# Fitting a minibinder to the active-site face of thioredoxin

The binder covered the active-site face of thioredoxin from Mycobacterium tuberculosis. This surface runs from a tryptophan-bearing loop into a helix that begins with glycine and proline and goes on to display lysine and methionine. A second loop, rich in small residues, lies alongside.

Target sequence: TDSEKSATIKVTDASFATDVLSSNKPVLVDFWATWCGPCKMVAPVLEEIATERATDLTVAKLDVDTNPETARNFQVVSIPTLILFKDGQPVKRIVGAKGKAALLRELSDVVPNLN

The starting design was a helical minibinder of 94 residues: LSLSEMKSIIERVFRNGDEEAAYEFLMFAYKQMGFEETAKTANKQVEEIKAMSRLERYRFMKSYLEELIIMSEDPEDKRFYKNLLSFLNDLHRQ

Backbone model:
Amino acid sequence: TDSEKSATIKVTDASFATDVLSSNKPVLVDFWATWCGPCKMVAPVLEEIATERATDLTVAKLDVDTNPETARNFQVVSIPTLILFKDGQPVKRIVGAKGKAALLRELSDVVPNLN
Amino acid sequence: LSLSEMKSIIERVFRNGDEEAAYEFLMFAYKQMGFEETAKTANKQVEEIKAMSRLERYRFMKSYLEELIIMSEDPEDKRFYKNLLSFLNDLHRQ
Repeated sequence: TDSEKSATIKVTDASFATDVLSSNKPVLVDFWATWCGPCKMVAPVLEEIATERATDLTVAKLDVDTNPETARNFQVVSIPTLILFKDGQPVKRIVGAKGKAALLRELSDVVPNLN
Repeated sequence: LSLSEMKSIIERVFRNGDEEAAYEFLMFAYKQMGFEETAKTANKQVEEIKAMSRLERYRFMKSYLEELIIMSEDPEDKRFYKNLLSFLNDLHRQ
């Protein structure tokens, strides 16, 4: 576990309520799949954000192929899609692949201290 | 890049995982999507593409083309990407 240092957490249909909806911190959920090329563009950006902003934000990753229930529940119809959850509510939806500066700008009005 | 040039690139990636074609495809897609820090990420993905099966390369390129279709607001650009996707689908069916 300690040999692989990912700052993001894996979430599933089973763990979503606990890890995302009940979280005391805002949670940015990355809806992705292994076949999704643009998702791979976003992945390293999310690792950077997760590392740099760990005190203010949790970054979670949900594989839509193995967790279709959550994807359906939040109407994720294209990937990558990022949904920011705050106090158990989806408060920001970012569709499509975006770079780090763009993501931080999108999130800054809901998560303080990201700039 | 013209439609014929992009079709050639797509075919070379699909059939062979051609490194040069894979890089060109990725740089095209990144530029269309507005990603400024692209060369390092593209080089990593080129290595992954070479290791993929034809089915995996099909799905990989399809995901980019679908993203471009969704993101584009210009009807001519949408048509261009849809033509590329149709070509890729034809290759896959063979």

All structures and effects here came from comparing computed models, and none was measured. Each mutant was built on the working design, the best one up to that point, and judged against it.

## 1. M33->Y

This change was predicted to diminish binding slightly. Binder M33, in helix 2, had rested against target M41. The mutant could not be placed reliably on the target, so its contacts offered no explanation, and methionine stayed.

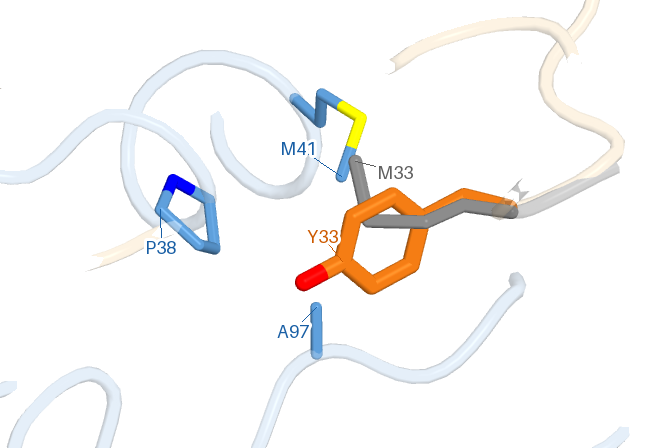
M33->Y near target P38, M41 and A97, with the old binder laid onto the new pose, the old side chain gray, the new one orange and target residues blue. Only one of the repeated predictions is pictured each time, with dashes for its possible hydrogen bonds; the text counts only contacts that most of the models share.

## 2. R59->W

Predicted affinity fell. Binder R59, in helix 4, had lain against target W35, a common pairing of arginine with an aromatic ring. The tryptophan mutant's position on the target was uncertain, leaving the cause open. Arginine was kept.

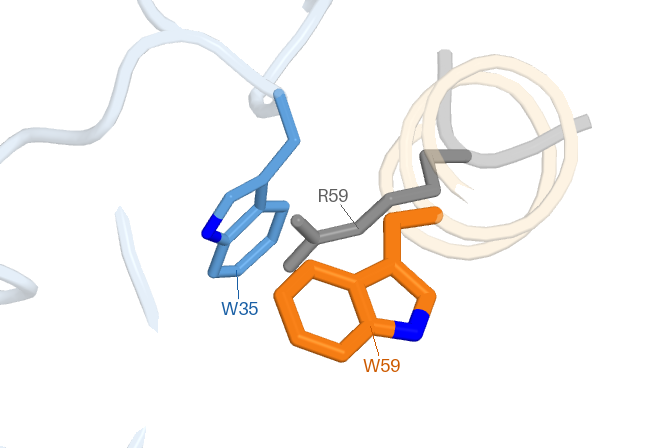
R59->W beside target W35.

## 3. F35->M/Q45->L

Together these changes were predicted to boost binding, and both entered the working design. In a binder loop, M35 met the same target residues as the phenylalanine had: M41, A97, K98 and G99. In helix 3, L45 took over glutamine's contact with target K40, while binder T41 newly reached target P44.

A flexible methionine may have settled more easily between the target's helix and loop, and leucine may have suited the hydrocarbon stem of the lysine. Neither change was tried alone, so the credit could not be divided.

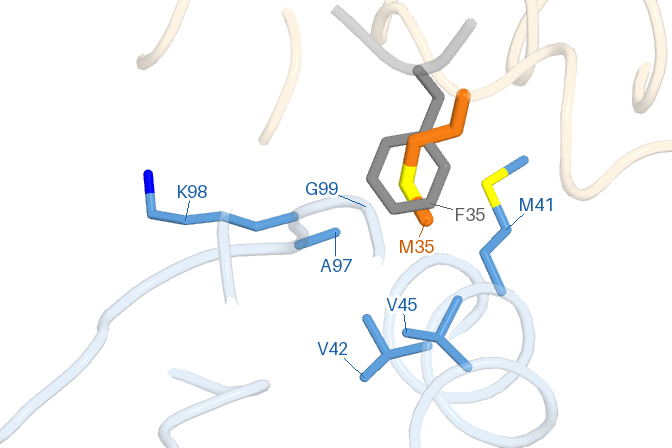
F35->M among target M41, V42, V45, A97, K98 and G99.

## 4. Y30->L

By the model, this mutant was less likely to bind, and it was set aside. Leucine in helix 2 still touched target M41, as tyrosine had, and binder T41 and L45 now touched it too. However, binder T41 left target P44, and the salt bridge from binder E48 to target K40 broke. The smaller side chain may have let helix 3 shift into a poorer position.

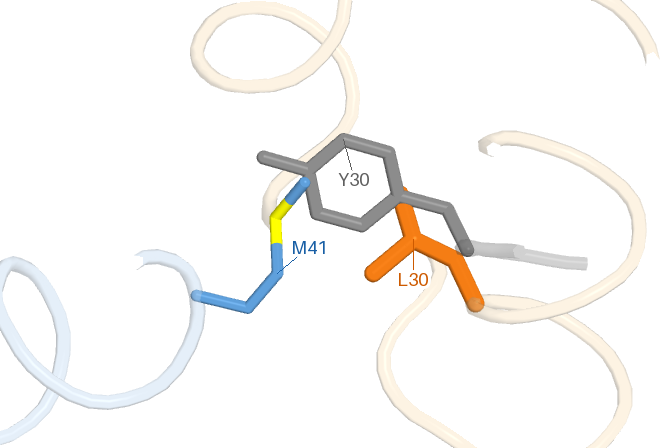
Y30->L next to target M41.

## 5. E48->D

Shortening this acid in the binder's helix 3 was predicted to impair binding. The glutamate had formed a salt bridge with target K40, whereas aspartate found no lasting partner. With the same charge but one methylene fewer, it probably lacked the reach. Glutamate remained.

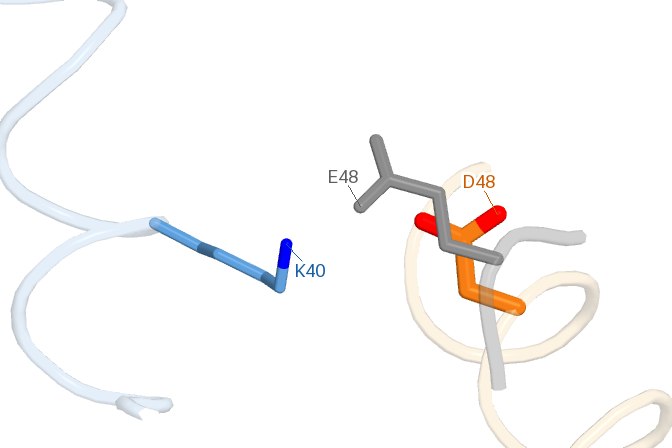
Binder E48->D with target K40.

## 6. Y64->N

Predicted affinity rose sharply, and this mutant became the working design. Binder Y64, in helix 4, had covered target G37, P38 and M41 and hydrogen-bonded to the G37 backbone. Asparagine stayed against G37 and P38 but gave up both that bond and M41.

Elsewhere, binder Y30 gained a hydrogen bond to the backbone of target M41, and binder L45 reached that methionine as binder M35 left it. Binder T38 also met target V45. The likeliest reading was that the bulky ring had kept the rest of the binder from seating well along the target helix, a cost that outweighed its own contacts.

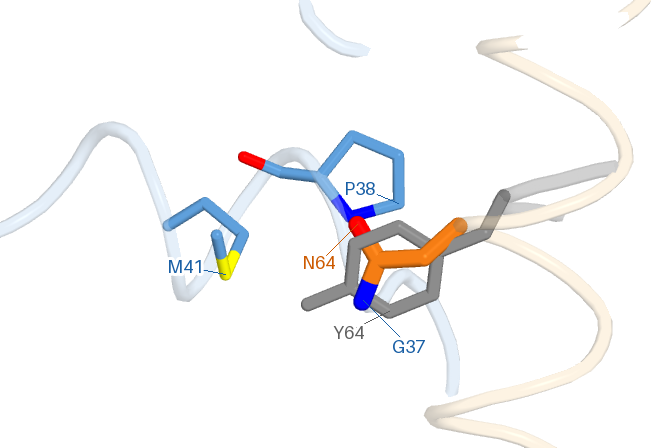
Y64->N against target G37, P38 and M41.

## 7. S63->N/N64->A

Predicted affinity was far lower, and neither change was kept. Binder S63 had hydrogen-bonded to the backbones of target W35 and G37. Asparagine held the W35 bond and leaned on that residue, but lost the bond to G37. Binder A64 only grazed target P38, where N64 had sat against both G37 and P38. Binder M33 also lost target P38, although binder E67 picked up target G96.

Both changes seemed to loosen the fit at the start of the target helix, and either could have caused most of the drop.

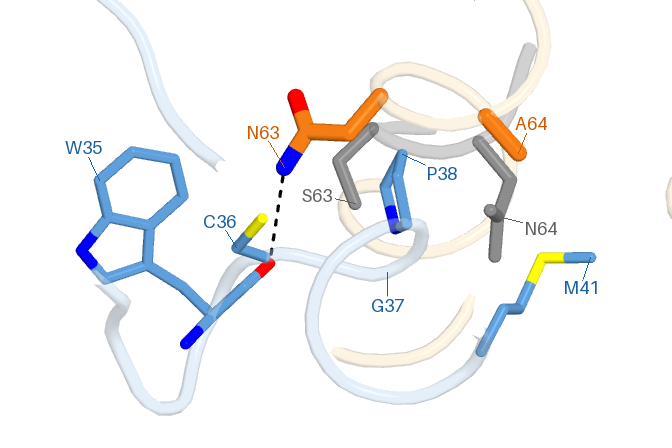
S63->N/N64->A with target W35, C36, G37, P38 and M41.

## 8. T41->H

Histidine was predicted to improve binding slightly and was carried forward. From helix 3, binder T41 had only brushed target P44 and E48. The longer histidine lay against the proline and hydrogen-bonded to the glutamate, as suits a ring that is both flat and polar.

The salt bridges changed too: binder K40 paired with target E48, while binder E48 parted from target K40. That trade may explain why the gain was small.

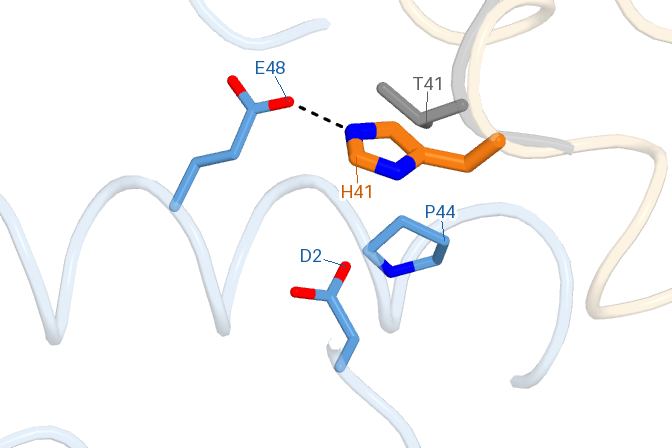
T41->H near target D2, P44 and E48.

## 9. T38->E

Predicted affinity was essentially unchanged, so threonine stayed. Binder T38, in helix 3, had contacted target P44 and V45. Glutamate kept V45 and stretched to target G99 and the K100 backbone, where it made a hydrogen bond. Binder E48 regained its salt bridge to target K40, and binder M35 and S63 met target M41 and W35, respectively.

In exchange, target M41 lost its contact with binder L26 and its backbone bond with binder Y30, and binder M35 slipped off target V42. Gains and losses apparently cancelled.

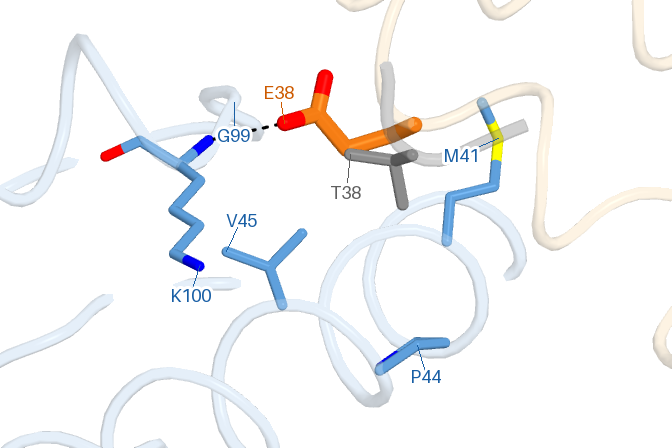
T38->E among target M41, P44, V45, G99 and K100.

## 10. S63->T

This mutant was more likely to bind, by the model, and became the working design. Serine had hydrogen-bonded to the backbones of target W35 and G37. Threonine preserved the G37 bond and traded the other for packing against W35. Its extra methyl group plausibly gave the tryptophan a nonpolar neighbor while the hydroxyl stayed in place. The earlier asparagine had also touched W35, but without the G37 bond.

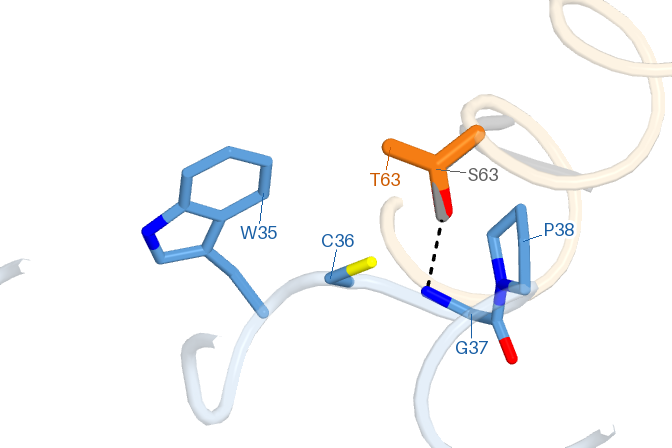
S63->T beside target W35, C36, G37 and P38.

## 11. M35->N/N64->S

The pair was predicted to diminish binding greatly and was dropped. Binder M35 had spanned target V42, A97, K98 and G99. Asparagine hydrogen-bonded to the A97 and G99 backbones and touched K98, but no longer reached V42. Binder S64 merely skimmed target G37, P38 and M41.

Binder A29 and M33 gained contact with target M41, and M33 with P38 too, but binder E67 lost its packing and backbone bond at target A97. The new hydrogen bonds may have been poor compensation for the lost packing, though the two changes could not be separated.

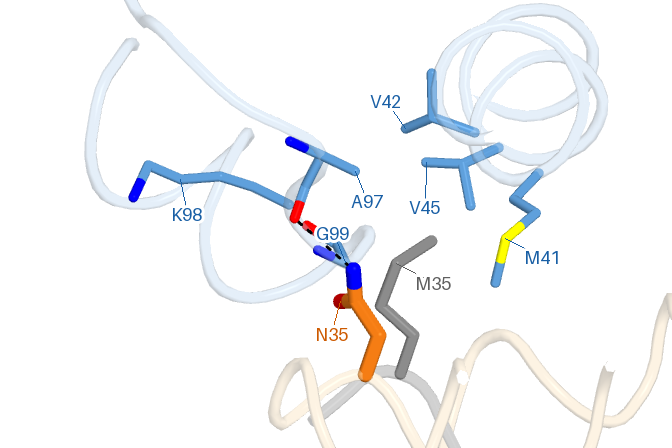
M35->N among target M41, V42, V45, A97, K98 and G99.

## 12. N64->F/M71->Q

Predicted affinity fell steeply, and the working design stood. Binder F64 added target M41 to asparagine's contacts with G37 and P38. Binder position 71 stayed peripheral, glancing off target A97 as methionine and G96 as glutamine.

Binder A29 and M33 gained contacts on the target helix, but binder L26 lost target M41, binder Y30 lost its bond to that residue's backbone, and binder M35 left target V42. The resemblance to the earlier tyrosine design pointed to the ring at 64, although a cost from Q71 could not be excluded.

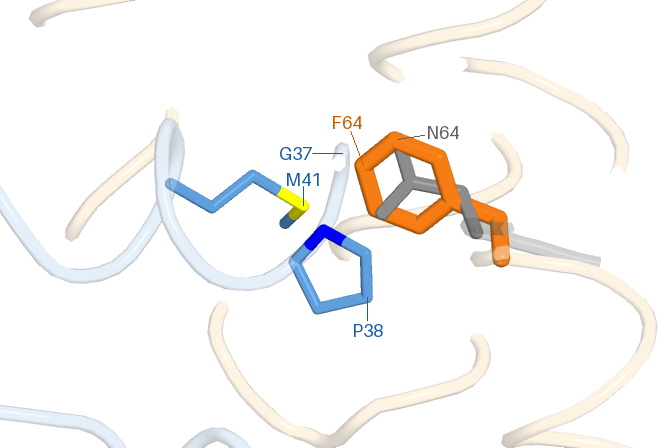
N64->F against target G37, P38 and M41.

## 13. E67->L

This change left predicted affinity about level and was not adopted. Binder E67, in helix 4, had lain against target P38 and A97 and hydrogen-bonded to the A97 backbone. Leucine kept the packing without the bond, and binder A29 gained target M41. Either the bond contributed little, or nonpolar contact made up for it.

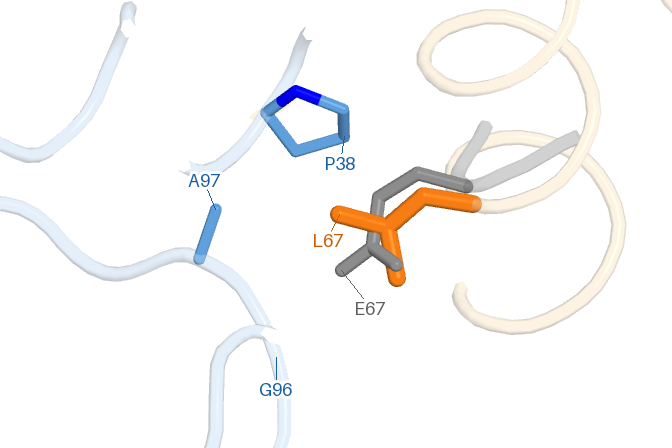
E67->L near target P38, G96 and A97.

## 14. T63->S/N64->F

These changes were predicted to impair binding severely and were discarded. Binder S63 retained threonine's contact with target W35 and its bond to the G37 backbone, while F64 again extended past G37 and P38 to target M41. That methionine lost binder L26 and L45, along with the backbone bond from binder Y30. New contacts from binder M33, M35 and E37, to target P38, M41 and the K100 backbone respectively, did not compensate.

Serine alone had ranked below threonine by a smaller margin, so the phenylalanine probably added a penalty of its own.

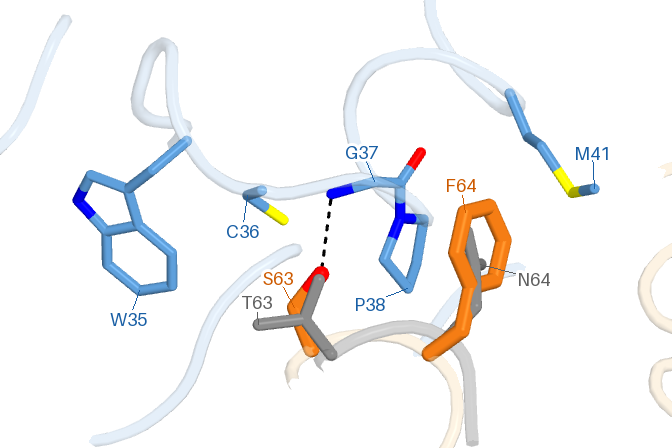
T63->S/N64->F with target W35, C36, G37, P38 and M41.

## What this surface wants from a binder

The best design was mutant 10, carrying F35->M/T41->H/Q45->L/S63->T/Y64->N, with a predicted affinity far higher than that of the start.

Final sequence: LSLSEMKSIIERVFRNGDEEAAYEFLMFAYKQMGMEETAKHANKLVEEIKAMSRLERYRFMKTNLEELIIMSEDPEDKRFYKNLLSFLNDLHRQ

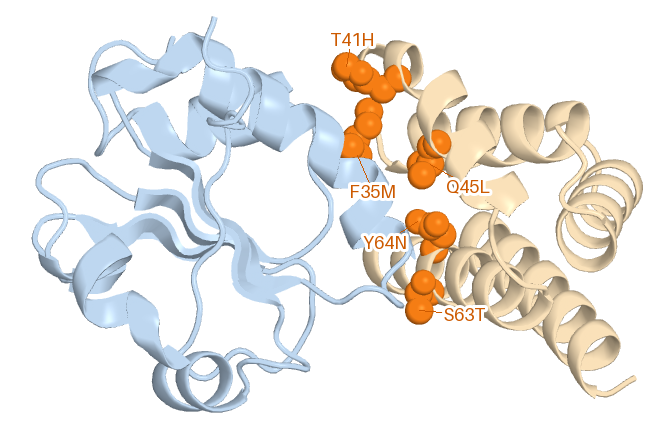
The whole final complex, with the target pale blue, the binder pale orange and side chains that differ from the start as orange spheres.

At the start of the target helix, the predictions favored compact polar side chains: threonine at binder position 63, against target W35 and bonded to the G37 backbone, and above all asparagine at 64, over target G37 and P38. Aromatic rings at 64 ranked far lower, as did alanine and serine, although only tyrosine was compared with asparagine in isolation. Binder R59 on target W35, F60 on target G37 and K40, and E67 on target P38 and A97 completed this patch, with leucine serving about equally at 67.

In the middle, the favored arrangement surrounded target M41 with binder L26, Y30 and L45, the tyrosine also bonding to its backbone. Binder M35, which arrived together with L45, laid a flexible nonpolar chain between target V42 and the A97 to G99 loop. Farther along, binder T38 covered target V45, histidine at binder 41 offered a small predicted benefit at target P44 and E48, and binder K40 paired with that glutamate.

The predictions argued against tryptophan at binder 59, leucine at 30, aspartate at 48 and, mildly, tyrosine at 33. They did not reliably reward extra hydrogen bonds, and seemed to favor side chains sized to let the whole binder settle around target M41.